Mutating a nanobody against nematode cysteine-rich protein 1

The target was cysteine-rich protein 1 from Nematoda: MPNCPKCNKPVYFAERKVSMGKDWHASCLRCFNEPCGKVLTPGGHSEHNGLPYCNLCYRALFGPKGYGHGGTESHTFHGGKTG

The starting nanobody, numbered sequentially along its chain, was: QVQLVESGGGSVQAGGSLRLSCAASGNTYSIWVMGWFRQAPGKEREGVAALRTWGGSTYYADSVKGRFTVSLDNAKNTVYLQMNSLKPEDTALYYCAASDEGSFLRRLLESYYDYWGQGTQVTVSA

Predicted structure:
């Protein structure tokens, strides 16, 4: 029984949310950005360094920087994942 | 339901140290913020320290910054408050609190917390 990355407690199938190759409790899959913390849905959020972020916070924190904007990953949403 | 039980309170001379513990039980996986509050006689309860349970972010009231350290033992569902260089004005009933809200923005605001312990007394004599 896989452990949730946030709380390190077991996740039962009935409550399982699968995201970023891991199993999560629904209440544990939240935006890592401290002012935000909103609950996320699998496939509807972004990821940075293995941590979940809502799409707005991801763009604000890790979006294109300066002259690299045109050469960076597209800002179009792909179900909350980044390539 | 989350239940919180504080321990580790006591009497100590000024300059001394104490370590408070707060054991959480119940649906602990839903807890995102743990905080410590204190209430001195005749005063309003005030926030002392807070910790986001994932990522390790901490926040302290200015009156205790540099002297108090909050930490988490996630395996034991226990948060600690290490209190060093204690002063008589630190005398208070100390409460542990927990929130299942994911934001750390309101970390020392009493109304942000849904679960509370019954408190443990800390007395610092001159």
């Amino acid at each position: 029984m896989p452990n949730c990355p946030k709380c390190n407690k077991p996740v039962y199938f009935a409550e399982r949310k699968v995201s970023m190759g891991k199993d999560w409790h629904a209440s544990c899959l939240r935006c890592f950005n401290e002012p935000c913390g909103k609950v996320l849905t699998p496939g509807g959020h972004s990821e940075h360094n293995g941590l979940p972020y809502c799409n707005l916070c991801y763009r604000a924190l890790f979006g294109p920087k300066g002259y690299g904007h045109g050469g960076t990953e597209s800002h179009t949403f792909h179900g909350g994942k980044t390539g | 339901q989350v239940q919180l039980v504080e321990s580790g309170g006591g009497s100590v001379q000024a300059g001394g140290s104490l370590r408070l513990s707060c054991a959480a039980s119940g649906n602990t996986y839903s807890i995102w913020v743990m905080g410590w509050f204190r209430q001195a006689p005749g005063k309003e309860r005030e926030g002392v320290a807070a910790l986001r349970t994932w990522g390790g972010s901490t926040y302290y009231a200015d009156s205790v910054k540099g002297r108090f350290t909050v930490s988490l033992d996630n395996a034991k569902n226990t948060v600690y408050l290490q209190m060093n260089s204690l002063k008589p004005e630190d005398t208070a009933l100390y409460y542990c609190a927990a929130s299942d809200e994911g934001s750390f923005l309101r970390r020392l605001l009493e109304s942000y917390y849904d679960y509370w312990g019954q408190g443990t007394q800390v007395t610092v004599s001159a």

All structures here were computed, and every binding outcome is a prediction drawn from them rather than a measurement.

The first variant put serine in place of the binder's Thr53 and phenylalanine in place of Leu105, and its predicted affinity decreased sharply. Thr53 in CDR2 had hydrogen-bonded to target Lys6, while Leu105 in CDR3 only grazed target Glu34 and Pro35. The variant could not be placed reliably on the target, so neither mutation could be singled out.

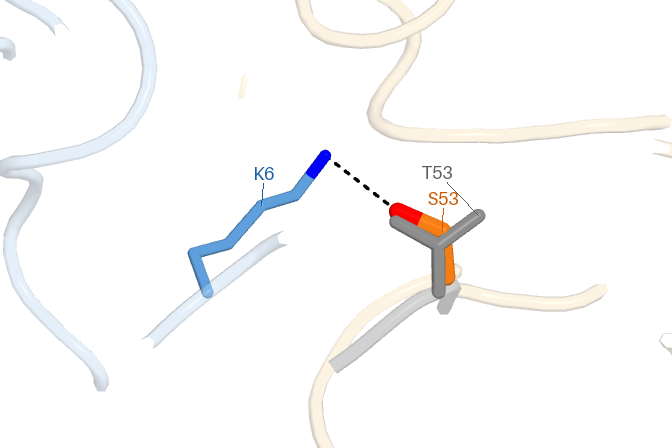
Serine in place of Thr53 beside target Lys6, with the old side chain gray, the new one orange and the target blue. In every panel, a dashed line is a polar contact in that particular model; the description keeps to bonds found in a majority of the models.

Serine in place of Tyr29, with phenylalanine in place of Trp54, was flagged for a predicted affinity loss. Tyr29 in CDR1 had rested against target Cys7 and His25, and Trp54 in CDR2 had covered a largely hydrophobic target patch of Pro5, Lys6, Trp24, Phe32, Leu51 and Pro52. Both side chains shrank, but no dependable complex emerged to show what that did. The starting sequence remained the working design.

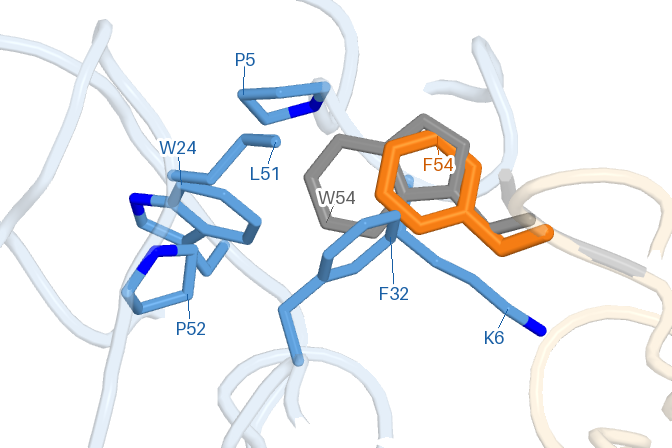
Phenylalanine in place of Trp54 among target Pro5, Lys6, Trp24, Phe32, Leu51 and Pro52.

The predicted effect of serine in place of Tyr29, now with asparagine in place of Asp100, was stronger binding. Ser29 kept the tyrosine's backbone hydrogen bond to target Lys6 and its contacts with Cys7 and His25. Asn100 in CDR3 shed a negative charge but kept the backbone hydrogen bond to target Arg30. These unchanged contacts did not explain the gain. Both mutations entered the working design.

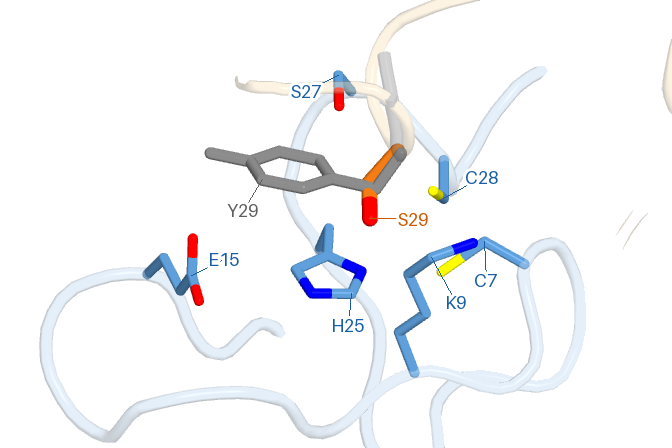
Serine in place of Tyr29 near target Cys7 and His25.

Leucine in place of both Arg52 and Phe104 was expected to lower affinity greatly. Arg52 in CDR2 had hydrogen-bonded to the target backbone at Cys31 and Phe32 and lain against Glu34. Phe104 in CDR3 had met that same glutamate through packing and a backbone-to-backbone hydrogen bond. Leucine's side chain has neither arginine's charge nor its hydrogen-bond donors, a plausible cause, though the lost ring may also have mattered.

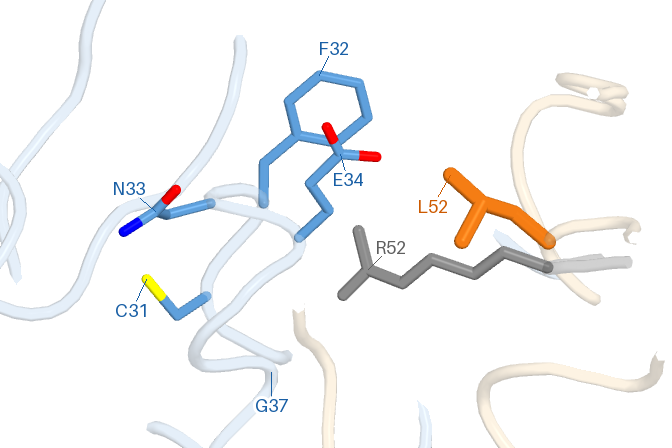
Leucine in place of Arg52 near target Cys31, Phe32 and Glu34.

With histidine in place of Ser29 and alanine in place of Ser30, modelled affinity increased. His29 retained the serine's contacts and also reached target Cys28, while position 30 only brushed target Ser27 before and after. The ring's extra reach may have helped, although it was not tested alone. Both mutations were carried forward.

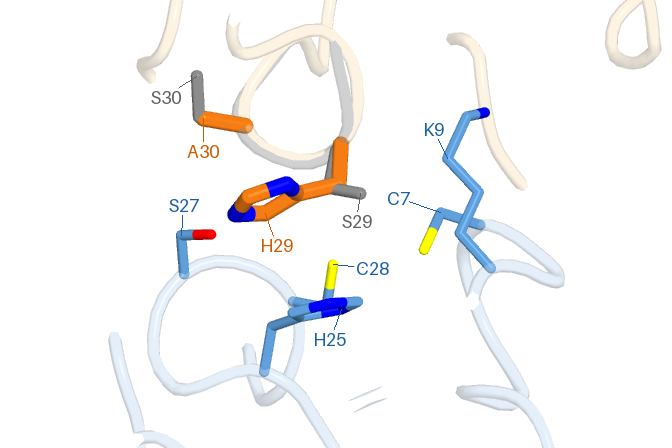
Histidine in place of Ser29 and alanine in place of Ser30 near target His25, Ser27 and Cys28.

Valine in place of Ala30, leucine in place of Arg52, aspartate in place of Glu101 and phenylalanine in place of Leu105 were together flagged for a large predicted affinity loss. Of the replaced residues, only Arg52 had made substantial contact. Losing its hydrogen bonds to the target backbone was again a reasonable suspect, but there was no trustworthy model to confirm it.

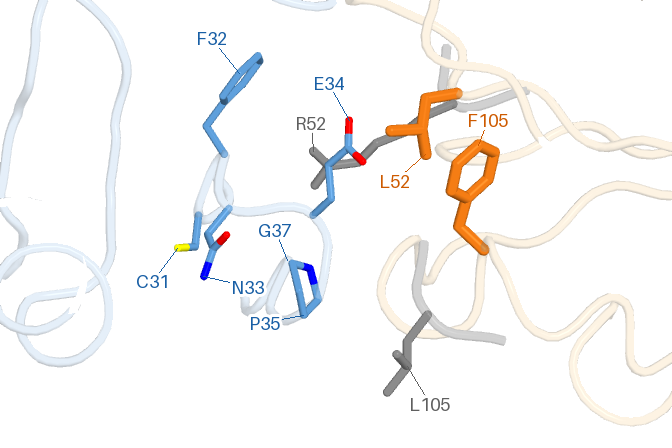
Leucine in place of Arg52 and phenylalanine in place of Leu105, overlaid on the earlier pose near target Phe32, Glu34 and Pro35.

The predicted effect of serine in place of Thr28, tyrosine in place of Trp32, lysine in place of Gly55 and threonine in place of Glu101 was much weaker binding. Trp32 in CDR1 had nestled against target Lys6, Cys28 and Arg30 and hydrogen-bonded to the backbone of Ser27, while the others were peripheral. Tyrosine may not have matched the indole's shape and donor position, though the variant's placement was too uncertain to tell.

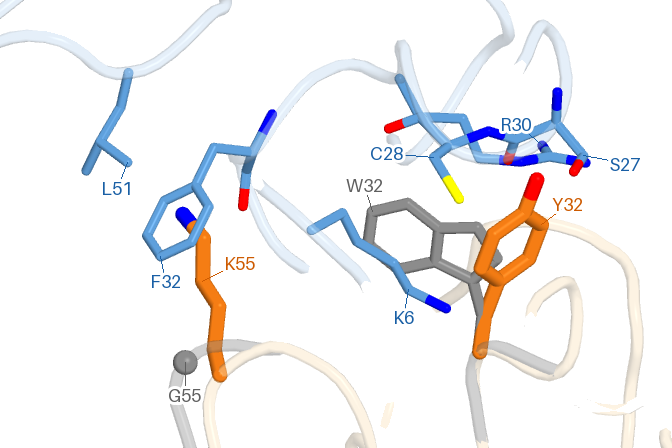
Tyrosine in place of Trp32 and lysine in place of Gly55, overlaid on the earlier pose near target Ser27, Arg30 and Phe32.

Serine in place of both His29 and Leu109, with phenylalanine in place of both Trp32 and Trp54, was expected to lower affinity greatly. Serine had already worked at 29, and Leu109 in CDR3 had no lasting target contact. Phenylalanine lacks the ring NH with which Trp32 could bond to target Ser27, one possible reason no convincing complex formed.

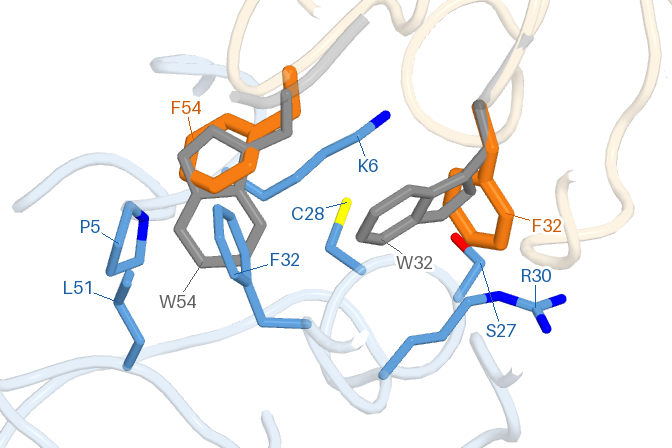
Phenylalanine in place of Trp32 and Trp54, overlaid on the earlier pose near target Lys6, Ser27, Phe32 and Leu51.

With glycine in place of Ser103 and leucine in place of Phe104, predicted affinity decreased steeply. These CDR3 neighbours had hydrogen-bonded to the target backbone at Pro35 and Glu34, respectively. Glycine removes a hydroxyl and adds flexibility, and leucine offers no flat ring, so either could have loosened the loop's hold.

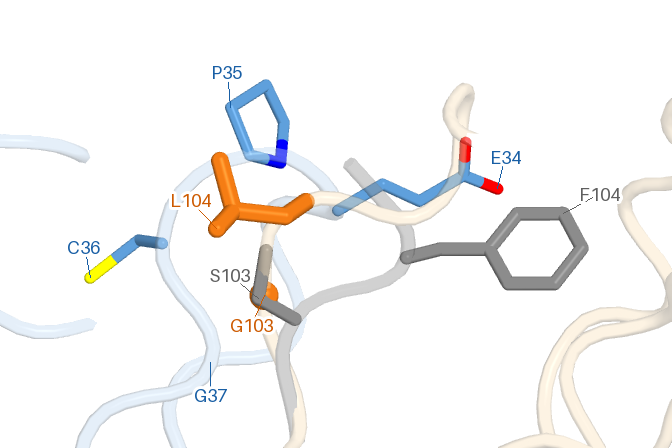
Glycine in place of Ser103 and leucine in place of Phe104 beside target Glu34 and Pro35.

Serine in place of both His29 and Leu109, with phenylalanine in place of both Trp54 and Tyr112, was flagged for a predicted affinity gain. Phe54 stayed on the target's hydrophobic patch, picking up Pro5 and giving up Pro52. Ser29 lost touch with target Cys28, and CDR3 positions 109 and 112 made no consistent contact before or after, so the source of the gain was unclear. All four mutations joined the working design. Three had also appeared in the variant with phenylalanine in place of Trp32, which pointed to that mutation as the likely problem there.

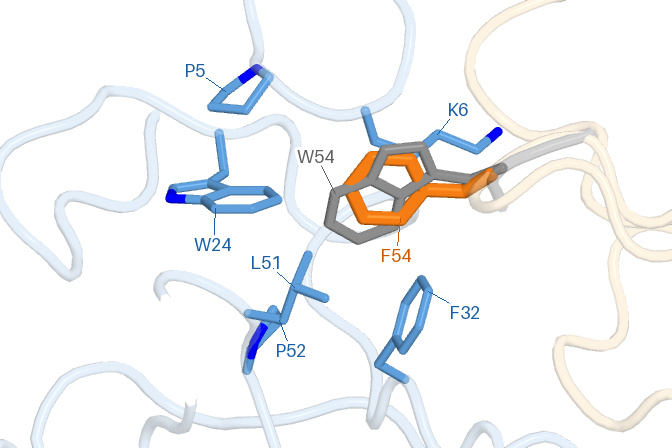
Phenylalanine in place of Trp54 among target Pro5, Trp24, Phe32, Leu51 and Pro52.

The computed effect of alanine in place of Ser29, leucine in place of Ile31, asparagine in place of Gly55 and phenylalanine in place of Leu105 was far weaker binding. Ser29 and Ile31 had both held target Lys6 through their backbones, Gly55 had skimmed target Phe32, and Leu105 had by now settled against target Pro35. Altered loop shape or crowding was possible, but no reliable structure was available to distinguish them.

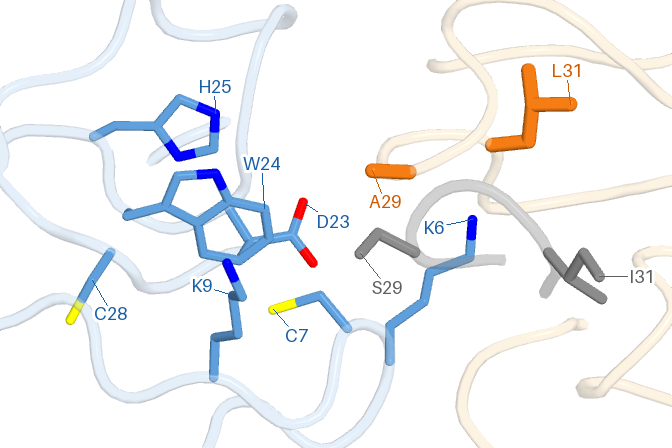
Alanine in place of Ser29 and leucine in place of Ile31 near target Lys6, Cys7 and His25.

Tyrosine in place of Ser29, tryptophan in place of Phe54, aspartate in place of Asn100 and leucine in place of Ser109, all reversions, were expected to lower affinity greatly. Yet Tyr29 added a hydrogen bond to target Glu15, Trp54 traded target Pro5 for Pro52, and Asp100 kept the backbone bond to target Arg30. Leu109 made no lasting contact. These contacts did not account for the drop, a reminder that an extra hydrogen bond need not improve a design.

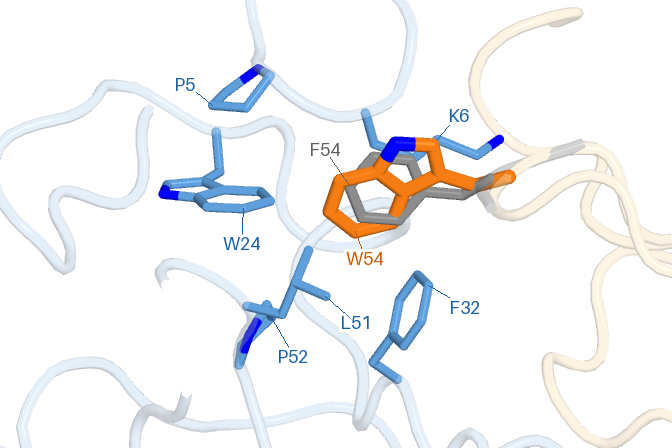
Tryptophan in place of Phe54 among target Pro5, Trp24, Phe32, Leu51 and Pro52.

With aspartate in place of both Thr28 and Ser103, modelled affinity decreased sharply. Thr28 in CDR1 had scarcely reached target Lys9, whereas Ser103 had bonded to the backbone of target Pro35. A charged aspartate side chain cannot donate a hydrogen bond to that carbonyl and might also have been repelled by target Glu34.

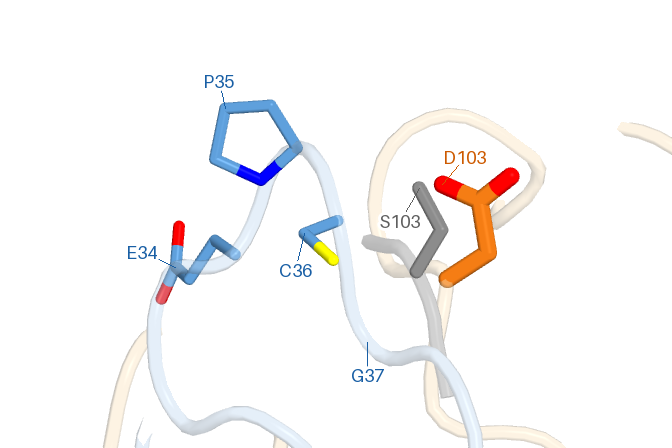
Aspartate in place of Ser103 beside target Glu34 and Pro35.

Asparagine in place of Ser29, tyrosine in place of Phe54, tryptophan in place of Gly55 and phenylalanine in place of Asn100 were flagged for a large predicted affinity loss. All three loops gained bulk, and no credible complex resulted. A new hydroxyl on the hydrophobic patch, or a large ring where glycine had skimmed target Phe32, may have fitted poorly.

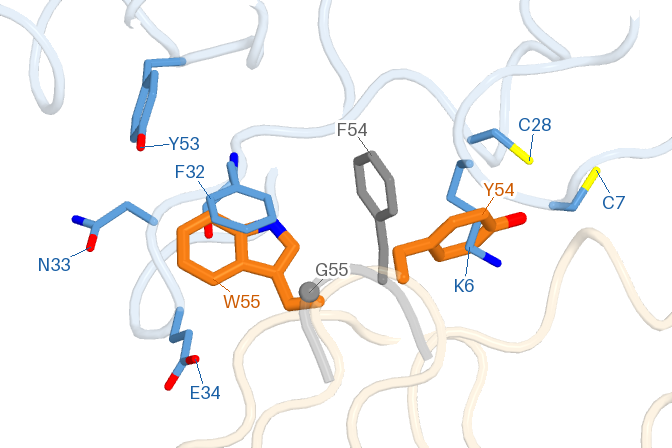
Tryptophan in place of Gly55 and tyrosine in place of Phe54, overlaid on the earlier pose near target Lys6 and Phe32.

The predicted effect of phenylalanine in place of Ser29 and valine in place of Ser103 was much weaker binding. Position 29 had accommodated rings against target Cys7 and His25 before, so suspicion leaned toward valine, which has no hydroxyl to offer target Pro35. That mutation was never tested alone, however.

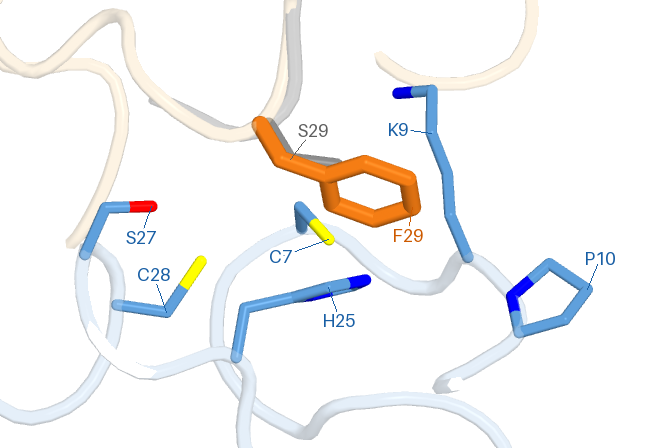
Phenylalanine in place of Ser29, overlaid on the earlier pose near target Cys7 and His25.

Serine in place of Ala30, phenylalanine in place of both Trp32 and Leu105, and alanine in place of Leu108 were expected to lower affinity greatly. Ala30 had been marginal and Leu108 had made no sustained contact. Losing Trp32's bond to target Ser27, or disturbing Leu105's fit against target Pro35, seemed the likelier cause, though the binder's position was unresolved.

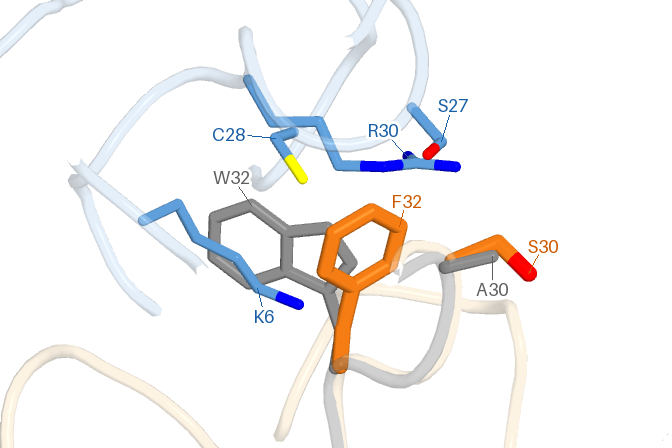
Phenylalanine in place of Trp32 and serine in place of Ala30, overlaid on the earlier pose near target Lys6, Ser27, Cys28 and Arg30.

The best design overall carried the new residues Ser29, Ala30, Phe54, Asn100, Ser109 and Phe112. It had a confidently modelled interface and was predicted to bind far better than the start.

Its sequence was: QVQLVESGGGSVQAGGSLRLSCAASGNTSAIWVMGWFRQAPGKEREGVAALRTFGGSTYYADSVKGRFTVSLDNAKNTVYLQMNSLKPEDTALYYCAASNEGSFLRRLSESFYDYWGQGTQVTVSA

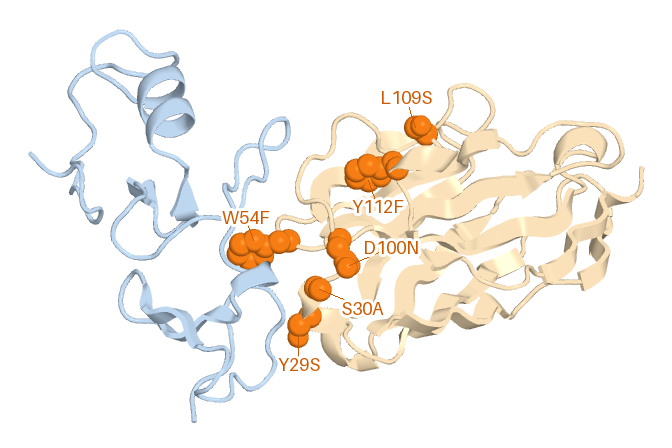
The whole final complex, with the target pale blue, the binder pale orange and side chains that differ from the start as orange spheres.

The predictions favored a binder with tryptophan at 32 against target Lys6, Ser27, Cys28 and Arg30, arginine at 52 bonding to the target backbone beside Glu34, and an aromatic ring at 54 on the hydrophobic patch, where phenylalanine sufficed. In CDR3 they favored Ser103's hydroxyl, Phe104's ring and Leu105's aliphatic side chain along target Glu34 and Pro35. Binder positions 29, 31 and 100 supplied backbone hydrogen bonds, with serine or histidine suiting 29, isoleucine retained at 31 and asparagine at 100. Variants that replaced Trp32, Arg52, Ser103 or Phe104, enlarged Gly55 or put phenylalanine at 105 all fared far worse. Those are the mutations the predictions argued against, though each was seen only alongside others.